Substitutions in a minibinder against homocitrate synthase

The target was the pyruvate carboxyltransferase domain of homocitrate synthase from Sulfolobus acidocaldarius, and the binder was a helical protein of 93 residues. All structures and outcomes described here came from computational prediction, and none was measured in an experiment.

Target sequence: VGILDSTLREGEQTPGVVFTTDQRVEIAKALSDIGVQMIEAGHPAVSPDIYEGIRRIIKLKREGVIKSEIVAHSRAVKRDIEVGAEIEADRIAIFYGISDTHLKAKHHTTRDEALRSIAETVSYAKSHGVKVRFTAEDATRADYQYLLEVIKTVRDAGADRVSIADTVGVLYPSRTRELFKDLTSRFPDIEFDIHAHNDLGMAVANVLAAAEGGATIIHTTLNGLGERVGIAPLQVVAAALKYHFGIEVVDLKKLS

Starting design: HHHFDEEDFTEEEKEVLEFLEMLADYYAPSFKNAAKSGKFSEDEFNYAVDVFYELGLSILKKRGFKNPKAYKYLYELKKELKDLVKELFEKLN

Computed backbone of the complex, before any changes:
């Protein structure tokens, strides 16, 4: 199991948190230096400043200064995908809310129309020669059979990773373990990420449970920055992996 | 406030106990925020405290720690979180 750090995307969604272009680059360099496996560097279609920061990070990746895989956040629309491909991200992470709440209120669509849109955009991203992760936003409140259908759809369209987002922070560890055991057994050709919000304080316990169930990437931010109370904090997850599983995925001394 | 007597513990025990303190410290702000929202019952908070405690016990046992003072310290962290839950719900009601 490894770490994806989303300080530069999830962390920037914290009220009052805005990174300058220079700060974005320096944070990415620090994350790579401590050994984080993947960096979600931002959503490049959002603004020119964010785009420029991500472009500089990718340049540093090509120069060998940054070792981490660089992931670009993307709506399920062709324009965002084109921007992520143009900037030459290592991976595009396409997100779509799949709970009935999000389908109705956020996307104004039906389950079937959403599946078609998701398939089209994953295929479109793959056609650009980029690796694709699909992020099932609000997945923990979705109808489970629909979640399974969404995962099958994105796999068939060319995604090799799916992120399960506990967008409202409602997972319990025993349920999380069972969920990931079931998903990994059904989809052995997909690698799963866990993105757990910390609304009841259980984000760290939930990401450990997801890893026990077969998740291969845990999402973190520095100090747990993110919406509301944020997600699992990088330094806590790294220590928990050491003490619970006996593995050091990052250099713990550099986190101090 | 979350300090233990370092002379009671090996270096490995101290490292793990410091981690458990850090873990408990991340629960407390979440509880305070969640209590303000009004969306969660006292039972849900108490369940989350039990999750913290069980994770801590699992870590101590997997590391093979036999020192009863380490287990007592983890229990004290659990009690601090339980007391916080009680305090938060008394203030809201």
């Amino acid at each position: 199991v490894g770490i994806l750090d989303s300080t530069l995307r999830e962390g920037e969604q914290t009220p009052g948190v805005v990174f300058t272009t220079d700060q974005r680059v320096e944070i990415a360099k620090a994350l790579s230096d401590i050994g984080v496996q993947m960096i979600e560097a931002g959503h490049p279609a959002v603004s020119p400043d964010i785009y420029e920061g991500i472009r500089r990070i990718i340049k540093l990746k090509r120069e060998g200064v940054i070792k981490s895989e660089i992931v670009a956040h993307s709506r399920a629309v062709k324009r965002d995908i084109e921007v992520g491909a143009e900037i030459e991200a290592d991976r595009i992470a396409i997100f779509y809310g799949i709970s009935d709440t999000h389908l109705k209120a956020k996307h104004h669509t039906t389950r079937d129309e959403a599946l078609r849109s998701i398939a089209e955009t994953v295929s479109y991203a793959k056609s650009h020669g980029v690796k694709v992760r699909f992020t099932a936003e609000d997945a923990t409140r979705a109808d489970y059979q629909y979640l399974l259908e969404v995962i099958k759809t994105v796999r068939d369209a060319g995604a090799d990773r799916v992120s399960i987002a506990d967008t409202v922070g409602v997972l319990y560890p025993s349920r999380t373990r069972e969920l990931f055991k079931d998903l990994t057994s059904r989809f052995p050709d997909i690698e799963f990420d866990i993105h757990a919000h910390n609304d009841l304080g259980m984000a760290v316990a939930n990401v450990l449970a997801a890893a026990e169930g077969g998740a291969t990437i845990i999402h973190t931010t520095l100090n747990g920055l993110g919406e509301r109370v944020g997600i699992a904090p990088l330094q806590v997850v790294a220590a928990a992996l050491k003490y619970h599983f006996g593995i050091e995925v990052v250099d713990l001394k550099k986190l101090s | 406030h979350h300090h233990f007597d370092e002379e009671d513990f090996t270096e490995e025990e101290k490292e793990v106990l410091e981690f458990l303190e850090m873990l408990a410290d991340y629960y407390a702000p979440s509880f305070k925020n969640a209590a303000k929202s009004g969306k969660f019952s006292e039972d849900e908070f108490n369940y989350a405290v039990d999750v913290f405690y069980e994770l801590g016990l699992s870590i101590l046992k997997k590391r093979g720690f036999k020192n009863p003072k380490a287990y007592k310290y983890l229990y004290e962290l659990k009690k601090e979180l339980k007391d916080l839950v009680k305090e938060l719900f008394e203030k809201l009601n």

The starting design lay with its first two helices against the target. At one end, binder Val16, Phe19, Ile59, Lys62 and Arg63 gathered around the target helix bearing Tyr243 and His244. In the middle, binder Leu23 and Leu55 rested on the helix bearing Val204 and Leu208, while binder Tyr27, Tyr47, Ala48 and Val51 surrounded target Met202. At the other end, binder Phe31, Phe40 and Phe45 met Leu200 in a target loop, and binder Ser30 hydrogen-bonded to target Asn198.

Each substitution below was made in the binder, on the best design so far.

Variant 1. The substitution p.Phe31Leu replaced a ring in the first helix that lay against target Leu200. Compared with the starting design, it was predicted to leave a poorer binder, and it was dropped. No reliable bound arrangement emerged, so the new contacts were unknown. Leucine is hydrophobic too, but it may have covered Leu200 less well than the broad ring.

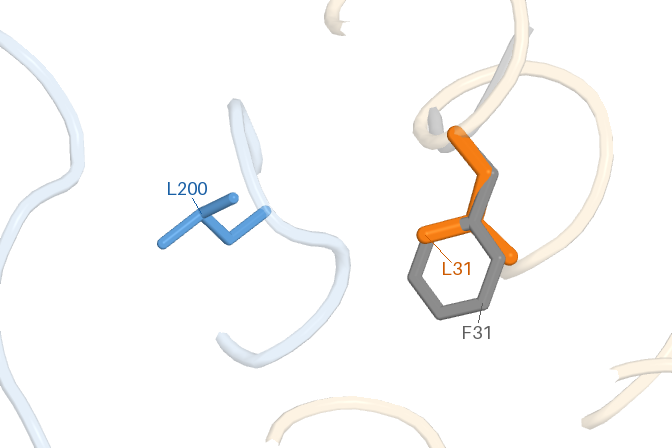
The p.Phe31Leu site beside target Leu200, with the old side chain gray, the new one orange and target residues blue, as in all the close-ups. Only one of the repeated predictions is pictured each time, with dashes for its possible hydrogen bonds; only those that persist from model to model count as bonds in the text.

Variant 2. With p.Asn33Asp, an amide in the first helix that touched target Val229 became a carboxylate. The predicted binding outlook was negative, and Asn33 stayed. Aspartate still touched Val229, binder Tyr27 gained a hydrogen bond to the backbone of target Gly201, and binder Phe40 reached target Asp199. These gains did not explain the decline, though placing a charge against a nonpolar side chain may have been costly.

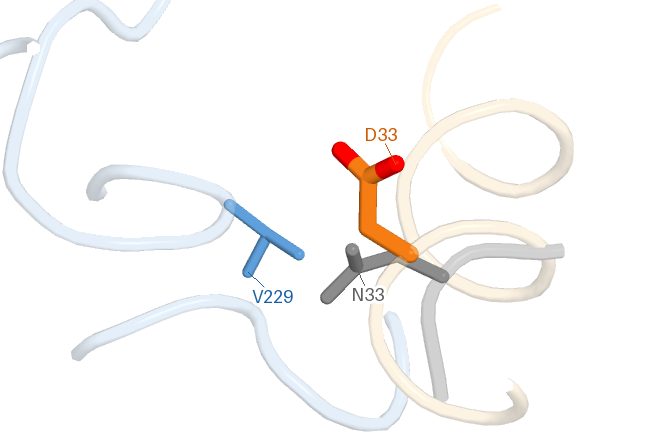
The p.Asn33Asp site beside target Val229.

Variant 3. The substitution p.Leu23Ala shortened a side chain in the first helix that rested on target Val204. This binder was predicted to underperform the best design so far by a wide margin, and it was discarded. The model could not place it on the target with confidence. Trimming leucine to a methyl group probably left a gap in the hydrophobic middle of the interface.

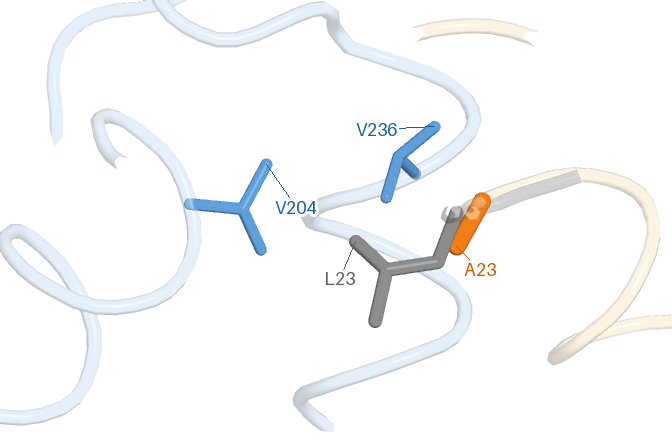
The p.Leu23Ala site with target Val204 and Val236.

Variant 4. In the second helix, p.Ile59Leu altered a residue touching target Tyr243 and His244. Set against the best design so far, the variant was a weaker binder in the prediction, so Ile59 remained. Its position on the target was too uncertain to assign contacts. The two side chains are the same size but branch at different carbons, which suggested that shape mattered here.

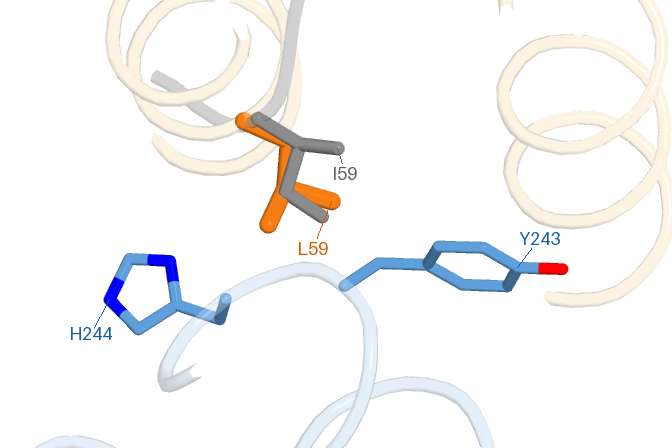
The p.Ile59Leu site with target Tyr243 and His244.

Variant 5. Further along that helix, p.Arg63Asn replaced a long, positive side chain that leaned on target Tyr243. It was predicted to yield a better binder and was carried forward. Asparagine formed a hydrogen bond to the backbone of Tyr243. A short amide probably suited this spot because it could make a defined polar contact with less flexibility to give up.

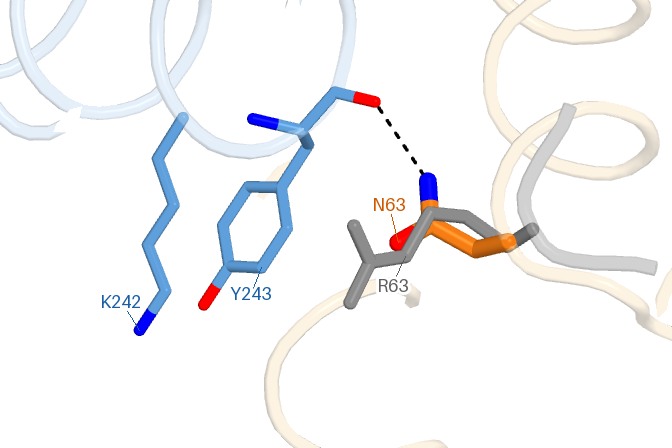
The p.Arg63Asn site with target Lys242 and Tyr243.

Variant 6. The substitution p.Glu15Arg reversed the charge of a residue in the first helix that only grazed target Lys242 and Tyr243. The computed binding outlook was neutral, and the substitution was not kept. Arginine merely brushed Tyr243. The position was probably too peripheral for its charge to matter much.

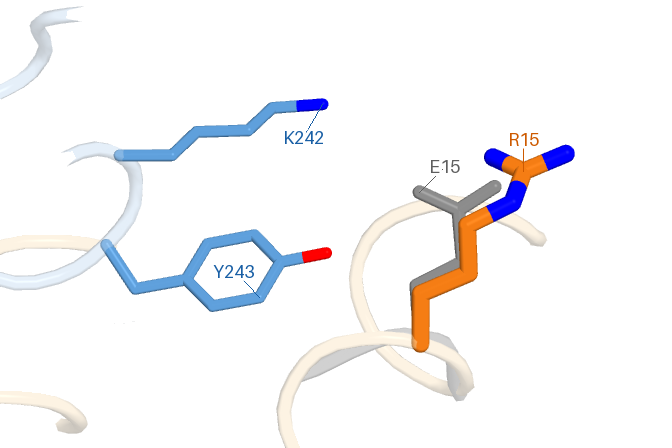
The p.Glu15Arg site with target Lys242 and Tyr243.

Variant 7. In the loop between the first two helices, p.Lys39Arg changed a residue with no lasting contact with the target. This binder was predicted to outbind the best design so far and took its place, carrying both Asn63 and Arg39. Arginine made a salt bridge with target Asp199, lay against target Val168 and hydrogen-bonded to its backbone. Binder Phe40 also reached Asp199, and binder Tyr26 regained its original hydrogen bond to target Gln235. The branched guanidinium group can serve several partners at once, which probably outweighed repulsion from nearby target Arg228.

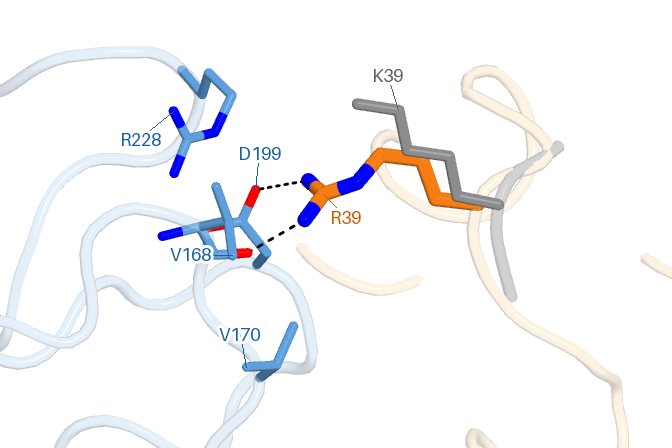
The p.Lys39Arg site with target Val168, Val170, Asp199 and Arg228.

Variant 8. Next in the loop, p.Phe40Ala removed a ring that lay over target Asp199 and Leu200. The variant was modelled as a much weaker binder than the best design so far and was set aside. Alanine scarcely reached Leu200 and lost Asp199. Binder Tyr26 also traded target Gln235 and Val236 for Asn198 and Val204. The ring had probably anchored this end of the binder.

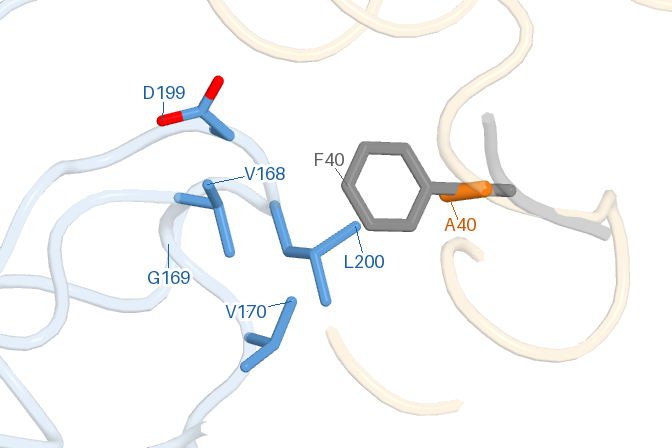
The p.Phe40Ala site with target Val168, Val170, Asp199 and Leu200.

Variant 9. The substitution p.Phe40Ile exchanged the same ring over target Asp199 and Leu200 for a branched aliphatic side chain. It was predicted to leave a far poorer binder, and Phe40 stayed. Isoleucine touched Leu200 but missed Asp199. Binder Tyr26 again left target Gln235 and Val236, this time for Asn198 and the Ile231 backbone, and binder Ser30 lost its hydrogen bond to the Asn198 backbone. A hydrophobic contact with Leu200 alone appeared insufficient.

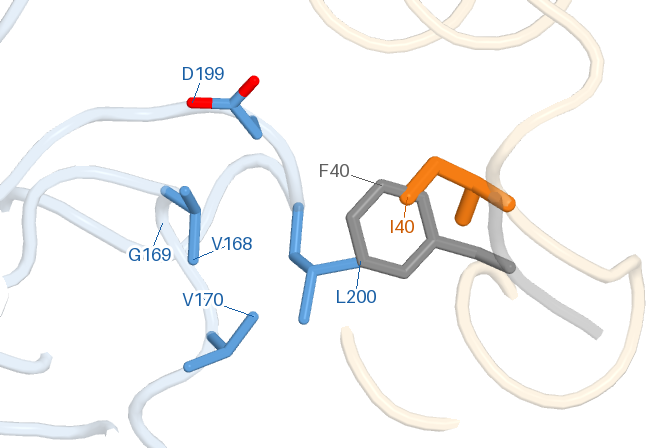
The p.Phe40Ile site with target Val168, Val170, Asp199 and Leu200.

Variant 10. With p.Phe40Leu, the residue covering target Asp199 and Leu200 became one that, like phenylalanine, branches at the gamma carbon. The predicted binding outlook was strongly negative, and the variant was dropped. Leucine touched only Leu200, and binder Tyr26 lost its bond to target Gln235. All three replacements had given up Asp199, suggesting that the reach and flat face of the ring were needed to span both target residues.

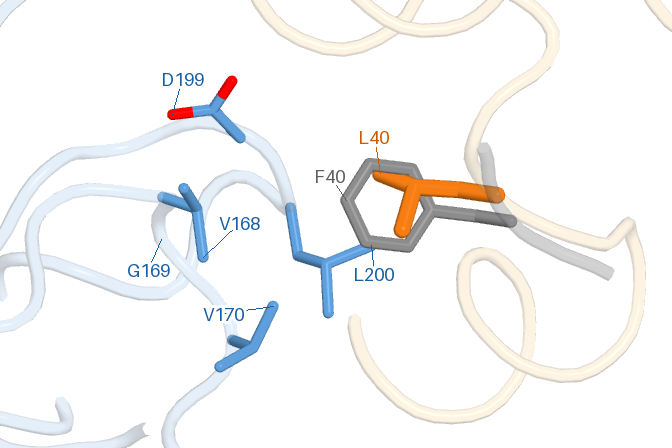
The p.Phe40Leu site with target Val168, Val170, Asp199 and Leu200.

Variant 11. In the second helix, p.Phe45Tyr added a hydroxyl to another ring resting on target Leu200. This binder was expected to roughly match the best design so far and was not adopted. Tyrosine kept the Leu200 contact, while binder Met22 picked up target Gln235 and binder Phe40 picked up target Val170. The ring presumably did the same work as before, and the hydroxyl found no partner on the target.

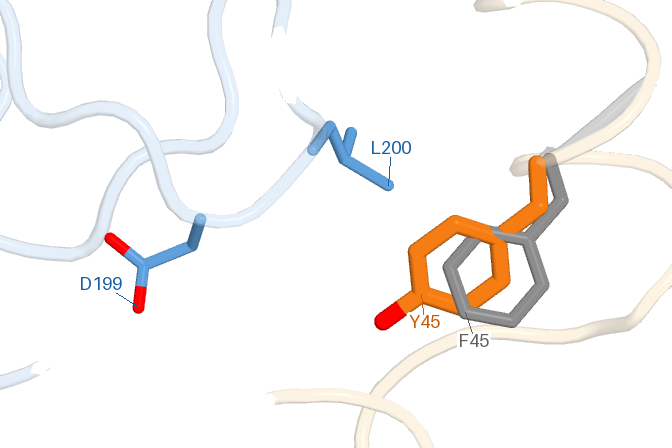
The p.Phe45Tyr site with target Asp199 and Leu200.

Variant 12. The substitution p.Phe19Tyr added a hydroxyl in the first helix, where the ring nestled among target Val236, Ala239, Ala240 and Tyr243. Set against the best design so far, the variant was a weaker binder in the model, so Phe19 was retained. Tyrosine gained a hydrogen bond to target His244 but lost Val236 while keeping the other contacts. In this largely nonpolar site, the new bond may not have repaid the cost of shifting the ring and burying a hydroxyl.

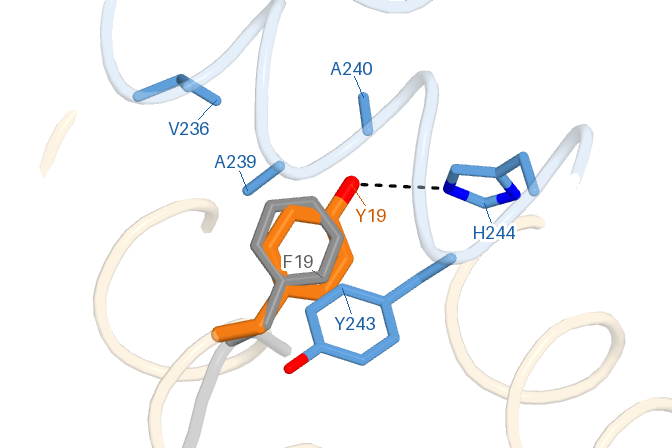
The p.Phe19Tyr site with target Val236, Ala239, Ala240, Tyr243 and His244.

Variant 13. With p.Ser30Tyr, a large ring replaced a small residue in the first helix that hydrogen-bonded to both the backbone and side chain of target Asn198. It was predicted to leave a much poorer binder and was discarded. Tyrosine touched target Asn198, Gly201 and Val229 and bonded to the Asn198 side chain, but the backbone bond disappeared. Elsewhere, binder Leu23 came off target Val204, and binder Tyr26 and Lys62 lost hydrogen bonds to target Gln235 and the His244 backbone, respectively. Such scattered losses suggested that the bulky ring had pushed the binder out of its seat.

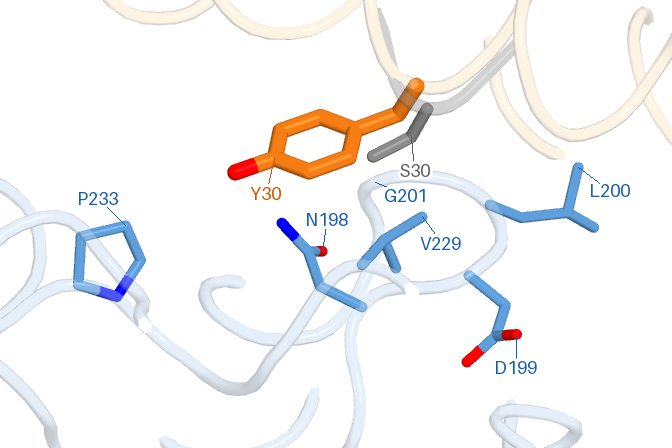
The p.Ser30Tyr site with target Asn198, Gly201, Val229 and Pro233.

Variant 14. One helical turn earlier, p.Tyr26Asp replaced a ring that touched target Pro233 and Val236 and hydrogen-bonded to target Gln235. The predicted binding outlook was positive, and Asp26 joined Asn63 and Arg39 in the best design so far. Aspartate kept the Pro233 contact and hydrogen-bonded to target Asn198, while binder Met22 settled against Gln235. Tyrosine had changed partners from one model to another, so it may have fitted loosely, whereas a short hydrogen-bond acceptor probably suited Asn198 better.

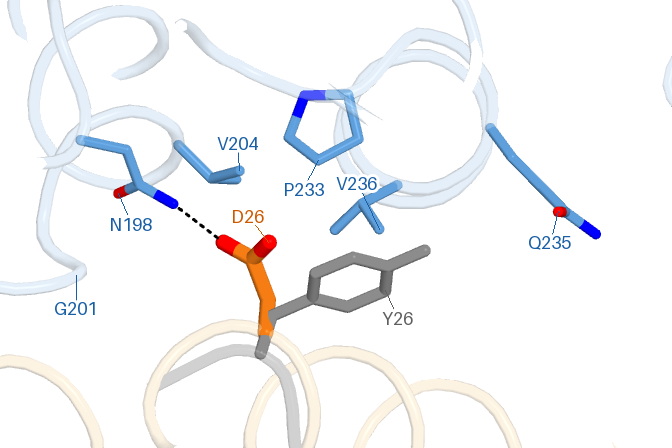
The p.Tyr26Asp site with target Asn198, Pro233, Gln235 and Val236.

Variant 15. In the third helix, p.Tyr75Asp changed a residue that had no consistent target contact. This binder was predicted to perform about as well as the best design so far, and Tyr75 stayed. Aspartate made no stable contact either, so the position was probably too remote to affect the interface.

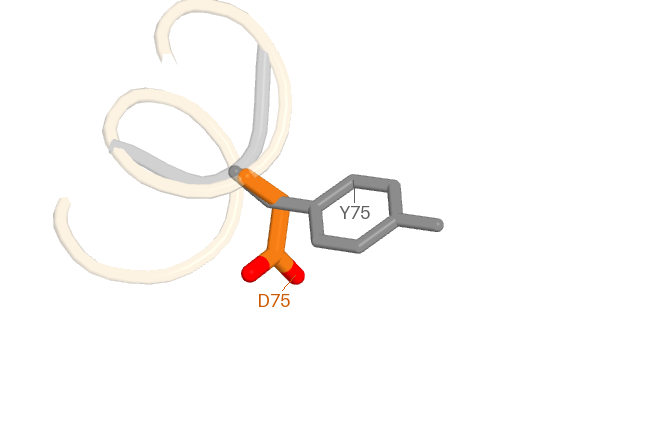
The p.Tyr75Asp site, with no target residue close enough to be drawn.

Variant 16. The substitution p.Ile59Leu was now made in the updated design, where Ile59 touched target His244. Set against the best design so far, the variant was computed to be a far weaker binder and was not kept. Leucine touched both target Tyr243 and His244, and binder Arg39 rested against target Val168. However, binder Leu55 lost His244 and binder Met22 lost target Gln235. Leucine had fared worse in both backgrounds, perhaps because its branching disturbed the fit of neighbouring side chains.

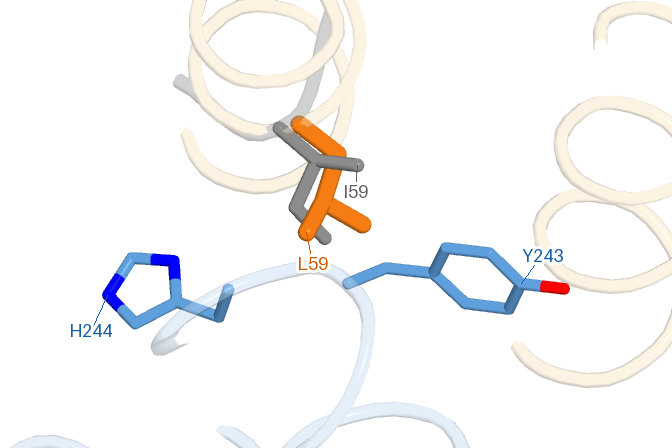
The p.Ile59Leu site in the updated design, with target Tyr243 and His244.

Variant 17. Near the amino terminus, p.Glu7Ser removed a charge from a loop residue that made no regular contact with the target. It was predicted to leave binding essentially unchanged and was not carried forward. Serine also stayed clear of the target, which probably explained the lack of effect.

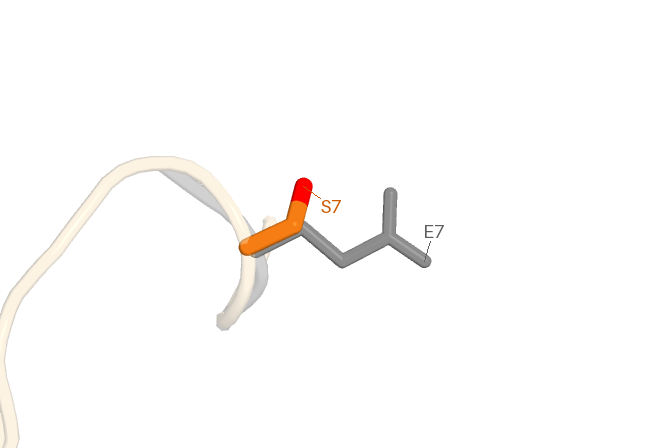
The p.Glu7Ser site, with no target residue close enough to be drawn.

The best design overall was variant 14, carrying p.Tyr26Asp + p.Lys39Arg + p.Arg63Asn. It was predicted to bind far better than the starting design, and its interface was modelled with confidence.

Final design: HHHFDEEDFTEEEKEVLEFLEMLADDYAPSFKNAAKSGRFSEDEFNYAVDVFYELGLSILKKNGFKNPKAYKYLYELKKELKDLVKELFEKLN

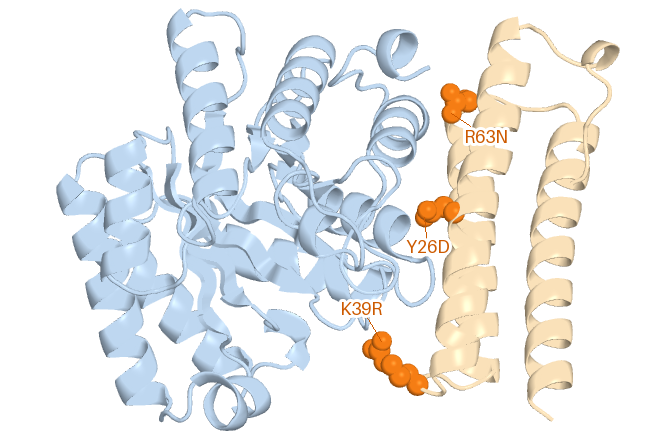
The whole final complex, with the target pale blue, the binder pale orange and the side chains that differ from the start shown as orange spheres.

For this target, the predictions favored a closely fitted hydrophobic surface. They preferred phenylalanine at binder position 40 across target Asp199 and Leu200, and at position 31 on Leu200, while either phenylalanine or tyrosine served at 45. They also preferred binder Leu23 on target Val204, Phe19 against target Ala239, Ala240 and Tyr243, and Ile59 at target His244. Binder Tyr27, Tyr47, Ala48 and Val51 still enclosed target Met202, but they were never varied, so their preferences remained unknown.

Around that surface, the predictions favored polar side chains of the length needed to meet a specific partner: binder Asp26 and a small Ser30 for target Asn198, Arg39 for target Asp199 and the Val168 backbone, and Asn63 for the target Tyr243 backbone. They disfavored smaller side chains at binder positions 23, 31 and 40, a bulky ring at 30, a hydroxyl on the ring at 19, aspartate at 33 and leucine at 59. The substitutions tried at 7, 15 and 75, at or beyond the edge of the interface, made little predicted difference.